# Designing a minibinder for an OsmC family peroxiredoxin

The target is an OsmC family peroxiredoxin from a Gammaproteobacteria bacterium.

Target sequence: MVRAEYQGSPYATKLTCREHQLIADVTAEKGGLDAGLRPHDFLEASLASCLQITLRMYAQKHGVEVGETSVTVELERSVSAARFQCTIVFDPCCDEGLQARLRDVLLKCPVKTTLSQPIEFHLKS

Starting binder sequence: QKKRSEITIFFILNKKQSIYFVFKDEEAEKKGDKLWKKMVKKYGDKLYDPEIFEKVKKEFEKLQ

Predicted starting complex, target first:
Amino acid sequence: MVRAEYQGSPYATKLTCREHQLIADVTAEKGGLDAGLRPHDFLEASLASCLQITLRMYAQKHGVEVGETSVTVELERSVSAARFQCTIVFDPCCDEGLQARLRDVLLKCPVKTTLSQPIEFHLKS
Amino acid sequence: QKKRSEITIFFILNKKQSIYFVFKDEEAEKKGDKLWKKMVKKYGDKLYDPEIFEKVKKEFEKLQ
């Protein structure tokens, strides 16, 4: 559960989840202070972190080295569809067989799965 | 290890469907990005239609 509390100036928002705190904001171009990630930046961060963590959990479970493998996610939206562009740069320690296995594991990451399902929105007043 | 490898994955989704494409070639990825932008411009708010989405899928498959 994430709580969002207004912090001022004029849009900065404090996000609290368990003992962790983050700041969300809007860019100066949209009248904010750019003091934290935009809401859509958190969508990119959610998928990017899921991919990296999934990759590391696979590596630990199977006793393989993945070194400094990197993940980058960019979200592009239209009125009726969205594209997450995910770039994976494998560490040289990852041979082609491991790269193929990692790709297959990343295609099953939990956040991607959630985003691919029908989503319900309930606004309780 | 002779070289560092890179892949790019497009996860494309609407309110009804999701698909993905894997690119191992930077040139193919750039063509995919241009194709995505072209399809968004061409179909606009119709990208949720299953038949239109299938046409988009076929165009991406030509880049694989």

All structures and binding outcomes here are computed predictions, not measurements.

## The binder's helix, first strand and neighboring loops

What do asparagine in place of the binder's Asp33 and arginine in place of Lys37 do to affinity?

Prediction: They leave it about the same, and neither is kept. Asn33 escapes repulsion from target Glu76 but trades a salt bridge with target Arg83 for a hydrogen bond. Arg37 bridges to Glu76 while approaching the like-charged Arg83, so gains and costs may cancel.

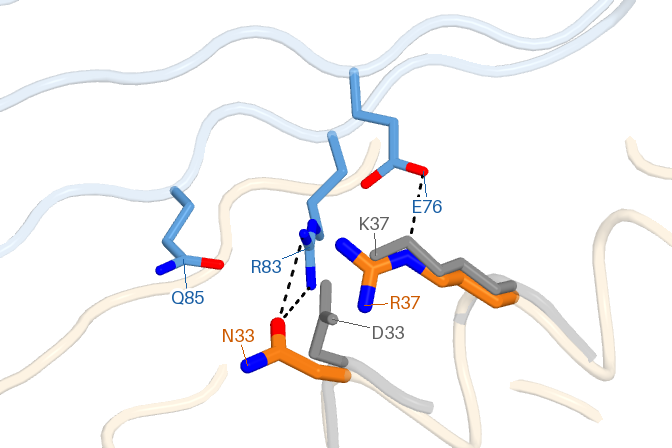
Asparagine in place of Asp33 and arginine in place of Lys37 near Glu76 and Arg83, with old side chains gray, new ones orange and target residues blue. Dashes in these pictures mark polar contacts in a single prediction; only those that persist from model to model count as bonds in the text.

How do valine in place of the binder's Ile9 and proline in place of Lys15 look for binding?

Prediction: Poor; binding deteriorates. Val9 retains the backbone hydrogen bond to target Cys86 and contact with target Leu107, while loop position 15 remains peripheral. The contacts offer no clear explanation.

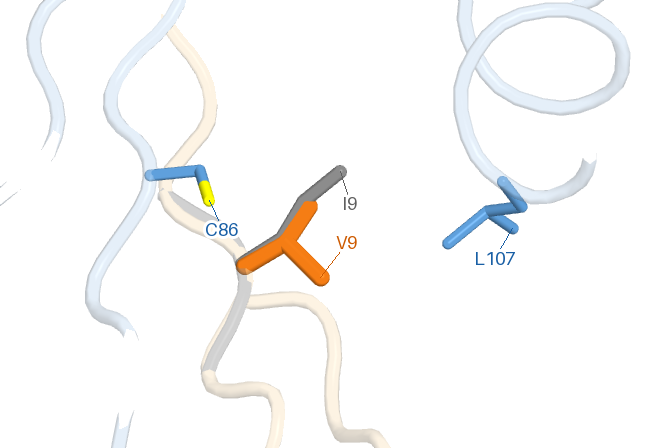
Valine in place of Ile9, with target Cys86 and Leu107.

Are glycine in place of the binder's Ser18 and alanine in place of Leu47 likely to harm binding?

Prediction: Yes, severely, and no reliable complex emerges. In the parent sequence, Ser18 hydrogen-bonds to target Ser116 from the second strand, and loop residue Leu47 meets target Ser80 and Ala81. Trimming both side chains may cost contacts or destabilize the fold.

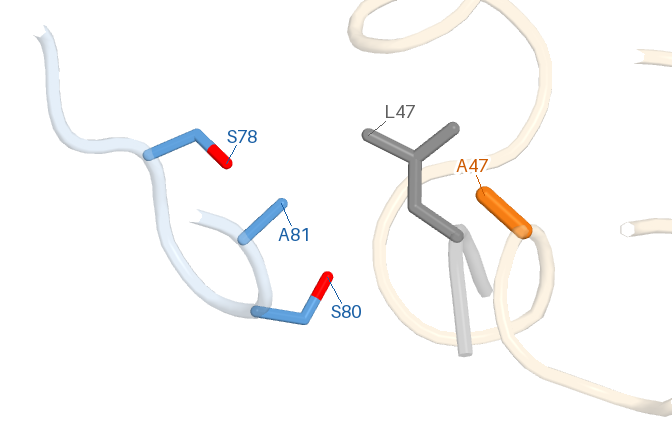
Alanine in place of Leu47, with target Ser78, Ser80 and Ala81.

What happens to affinity with leucine in place of the binder's Phe10 and valine in place of Ile12?

Prediction: It falls sharply, again without a trustworthy bound structure. Both original strand residues lie against target Arg83, and Phe10 also covers target Gln85. Smaller side chains may leave this surface too exposed.

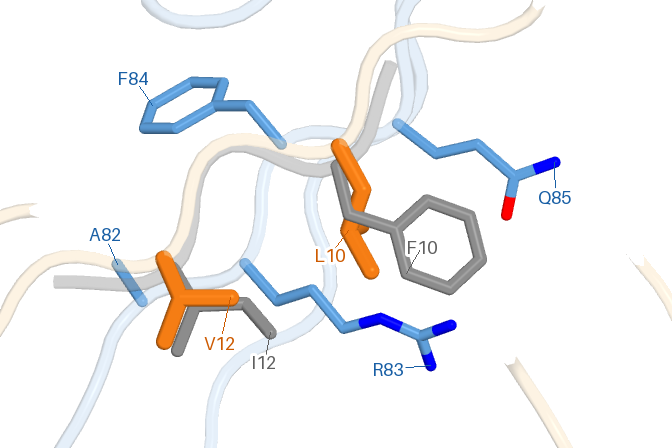
Leucine in place of Phe10 and valine in place of Ile12, with target Arg83 and Gln85.

How does binding look with glutamine in place of the binder's Glu6, phenylalanine in place of Leu13 and glutamate in place of Asp45?

Prediction: Promising; it improves, and this becomes the parent sequence. Phe13, on the first strand, extends leucine's contact with target Phe84 to target Leu115 and Ser116. The longer Glu45 reaches target Val79 from its loop, while Gln6 keeps target Val89 but leaves Thr87. Broader packing may help, though this trial cannot apportion credit.

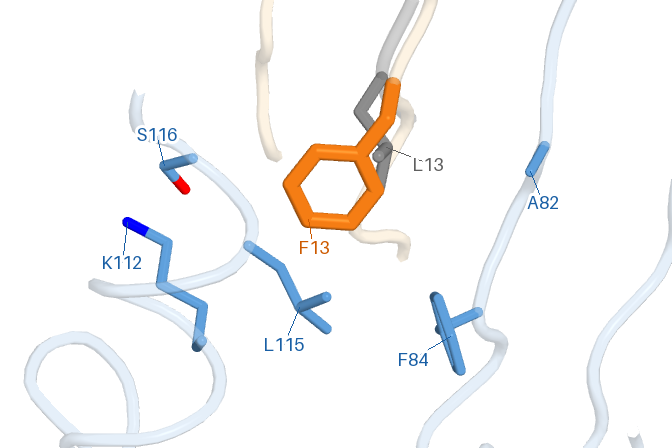
Phenylalanine in place of Leu13, with target Phe84, Leu115 and Ser116.

Are threonine in place of the binder's Asn14 and arginine in place of Lys37 likely to be harmful?

Prediction: No, likely beneficial, and both join the parent sequence. Thr14 rests against target Ala81 as asparagine did, and in this background either lysine or arginine at 37 forms a salt bridge with target Glu76. The unchanged contacts leave the gain unexplained.

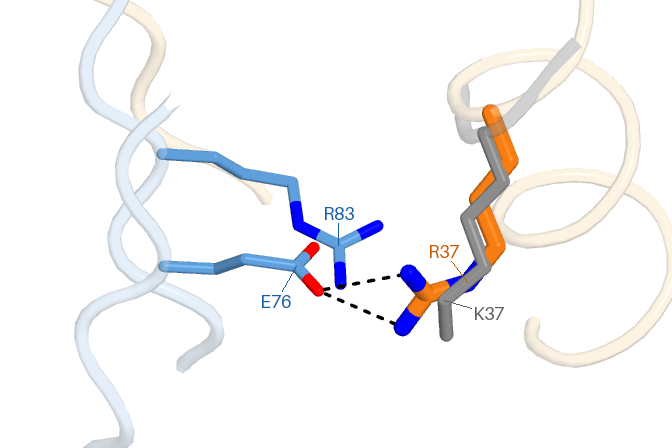
Arginine in place of Lys37, with target Glu76 and Arg83.

What do lysine in place of the binder's Glu29 and arginine in place of Glu45 do to affinity?

Prediction: Very little, so the parent sequence stands. Helix position 29 loses its hydrogen bond to target Gln85, and Arg45 only grazes target Val79. Tolerance of both charge reversals suggests that neither glutamate is essential.

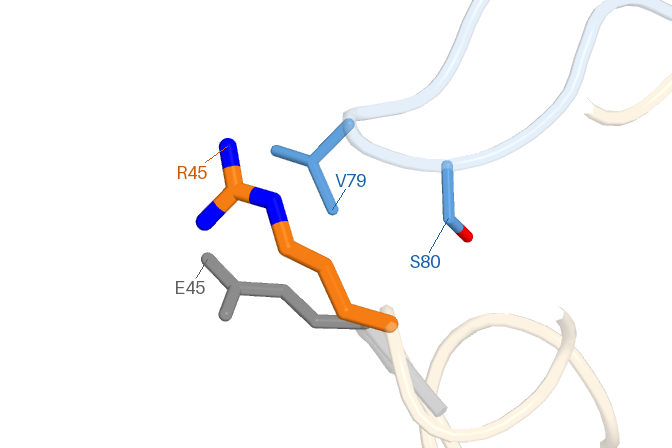
Arginine in place of Glu45, with target Val79 and Ser80.

How do methionine in place of the binder's Ile9 and valine in place of Leu47 look for binding?

Prediction: Very poor; binding deteriorates greatly. Met9 keeps isoleucine's contacts and adds target Leu106, while Val47 loses an already faint touch. The binder's Trp36 also leaves target Ala81 and Arg83, and its Gly44 loses a hydrogen bond to target Ser80. Leu47 may help position this region, although it is never changed alone.

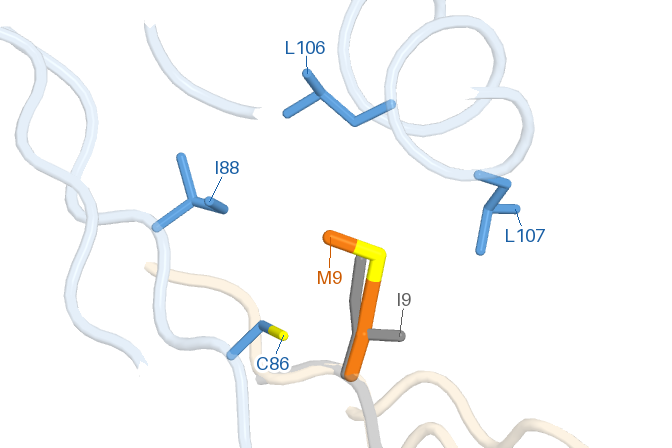
Methionine in place of Ile9, with target Cys86, Leu106 and Leu107.

## Along the paired strands and their flanks

Are leucine in place of the binder's Thr8 and tyrosine in place of Phe13 likely to harm binding?

Prediction: Yes, likely harmful. Position 8 shifts from target Gln85 to Thr87. Tyr13 keeps phenylalanine's contacts and adds a hydrogen bond to the backbone of target Lys112. That bond may not repay the cost of burying a hydroxyl, or Leu8 may be responsible.

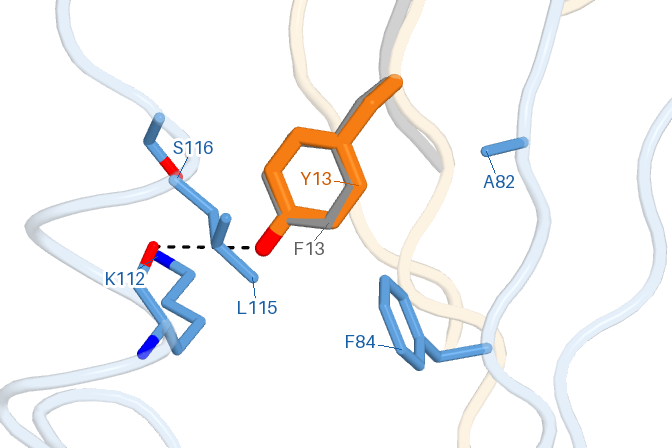
Tyrosine in place of Phe13, with target Phe84, Lys112, Leu115 and Ser116.

What do tyrosine in place of the binder's Arg4 and glutamine in place of Val22 do to affinity?

Prediction: They reduce it. Tyr4, in the opening loop, still meets target Val89 and Pro92 and adds Asp91, but lacks arginine's hydrogen bond to the backbone of target Glu68. On the second strand, polar Gln22 largely gives up valine's contact with target Arg103. Either loss could matter.

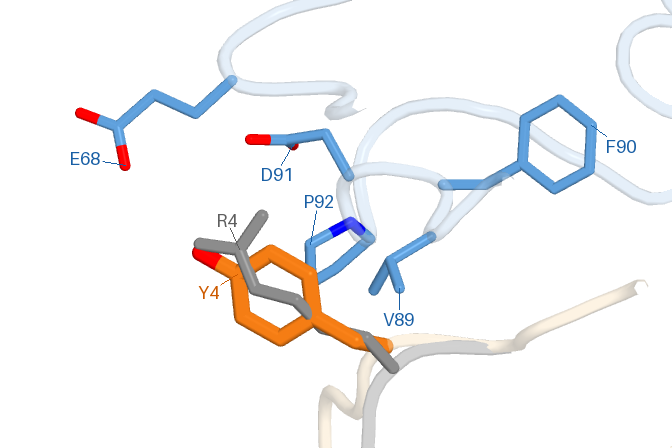
Tyrosine in place of Arg4, with target Glu68, Val89, Asp91 and Pro92.

How does binding look with leucine in place of the binder's Phe10 and glutamine in place of Glu45?

Prediction: Much weaker. Leu10 still touches target Arg83 and Gln85, while Gln45 slips away from target Val79. Since arginine was tolerated at 45, suspicion falls on losing the ring, whose flat face suits long arginine and glutamine side chains.

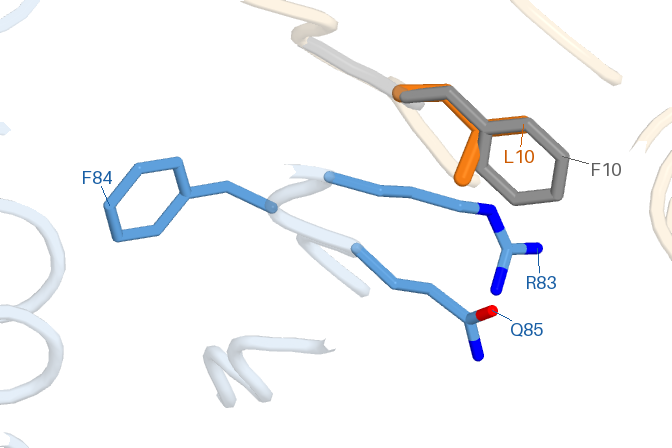
Leucine in place of Phe10, with target Arg83 and Gln85.

Are leucine in place of the binder's Phe13 and serine in place of Glu29 likely to be harmful?

Prediction: No, likely neutral, and the parent sequence stays. Leu13 retains target Phe84 and Leu115 but loses Ser116, and the short Ser29 no longer reaches target Gln85. Position 13 apparently accepts a large hydrophobic residue without a ring.

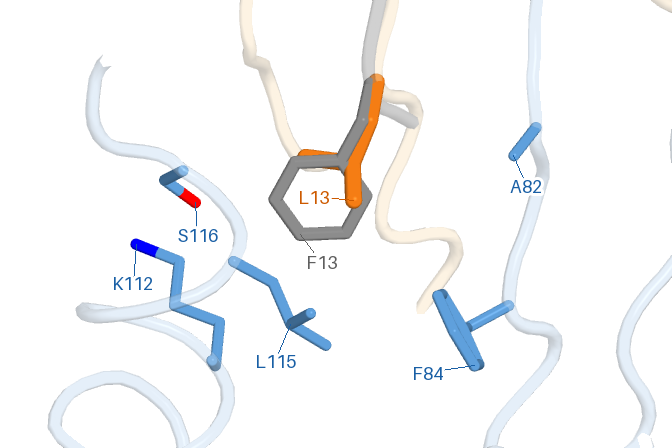
Leucine in place of Phe13, with target Phe84, Leu115 and Ser116.

What happens to affinity with alanine in place of the binder's Phe10 and arginine in place of Phe13?

Prediction: It drops steeply. Ala10 scarcely reaches target Arg83. Arg13 exchanges hydrophobic packing for hydrogen bonds to the backbone of target Ser116 and Gln117, and the binder's Phe11 shifts from target Cys86 and Leu107 toward the vacated patch. The polar bonds seem a poor substitute for two rings.

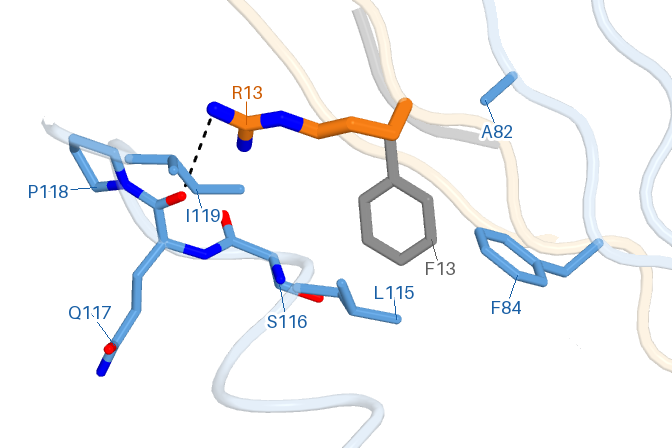
Arginine in place of Phe13, with target Phe84, Leu115, Ser116 and Gln117.

How do serine in place of the binder's Phe10 and glutamine in place of Glu45 look for binding?

Prediction: Very unfavorable. Ser10 hydrogen-bonds to target Gln85 but no longer covers target Arg83. This time Gln45 keeps its contact with target Val79, which again points toward the missing phenylalanine.

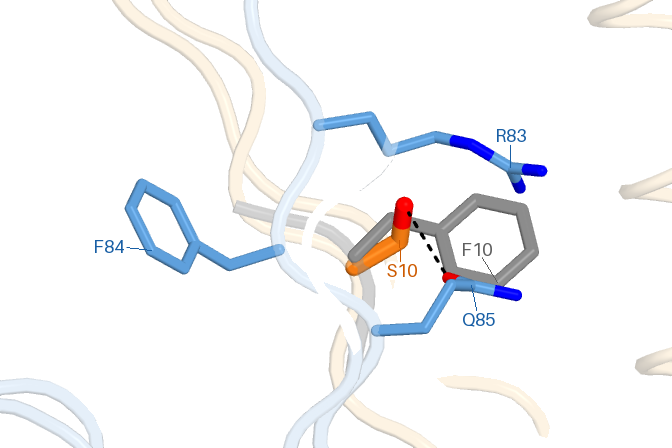
Serine in place of Phe10, with target Arg83 and Gln85.

## Polar helix positions and the hydrophobic strand face

Are arginine in place of the binder's Glu29 and aspartate in place of Tyr48 likely to harm binding?

Prediction: No, likely beneficial, and both enter the parent sequence. Arg29 hydrogen-bonds to target Gln85 just as glutamate did, and loop position 48 has no lasting target contact before or after. The contacts do not reveal why the pair helps.

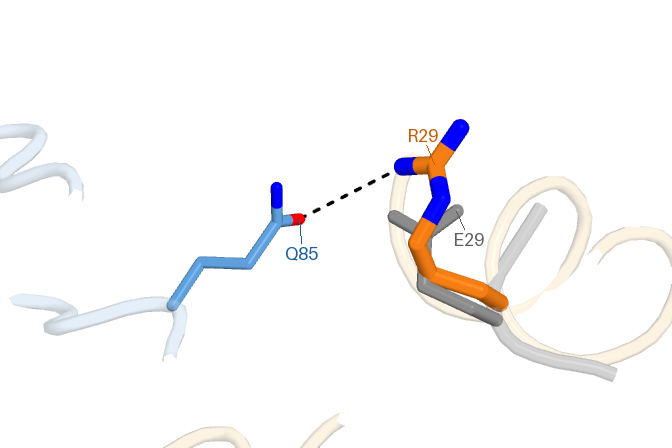
Arginine in place of Glu29, with target Gln85.

What do leucine in place of the binder's Ile9 and glutamine in place of Arg37 do to affinity?

Prediction: They leave it essentially unchanged and are not retained. Leu9, the same size as isoleucine, preserves the contacts with target Cys86 and Leu107. Gln37 swaps the salt bridge to target Glu76 for a hydrogen bond but avoids repulsion from target Arg83, plausibly an even trade.

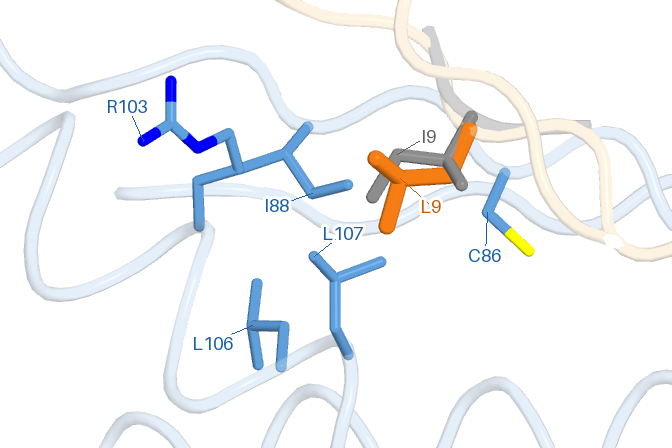
Leucine in place of Ile9, with target Cys86 and Leu107.

## The interface as a whole

The best design carries the mutations to Gln6, Phe13, Thr14, Arg29, Arg37, Glu45 and Asp48. It forms a confidently modelled complex and is predicted to bind far better than the starting binder.

Final binder sequence: QKKRSQITIFFIFTKKQSIYFVFKDEEARKKGDKLWRKMVKKYGEKLDDPEIFEKVKKEFEKLQ

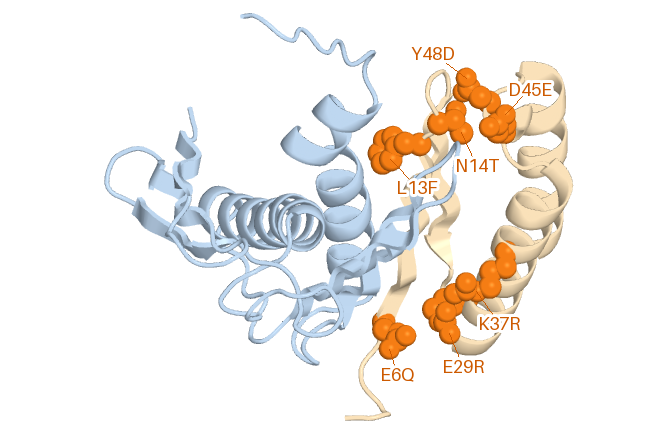
The final complex, with the target pale blue, the binder pale orange and side chains that differ from the start as orange spheres.

The predictions favor a binder strand paired along the target's exposed strand edge, with backbone hydrogen bonds from binder positions 5, 7, 9, 11 and 13 to target Phe90, Ile88, Cys86, Phe84 and Ala82. One face should be hydrophobic: Ile7 near target Ile88 and Phe90, isoleucine or leucine at 9 and Phe11 against target Leu107, and phenylalanine or leucine at 13 beside target Phe84 and Leu115.

On the other face, they favor binder Phe10, Ile12 and Trp36 covering target Arg83, with a hydrogen-bond donor at 37 for target Glu76. Binder Arg4, Ser18 and Val22 are worth keeping, while positions 29 and 45 accept varied polar residues.

The predictions argue against shrinking the binder's Phe10 or Leu47, or putting polar groups at 13 merely to gain hydrogen bonds, though each of these warnings rests on mutations tested in pairs.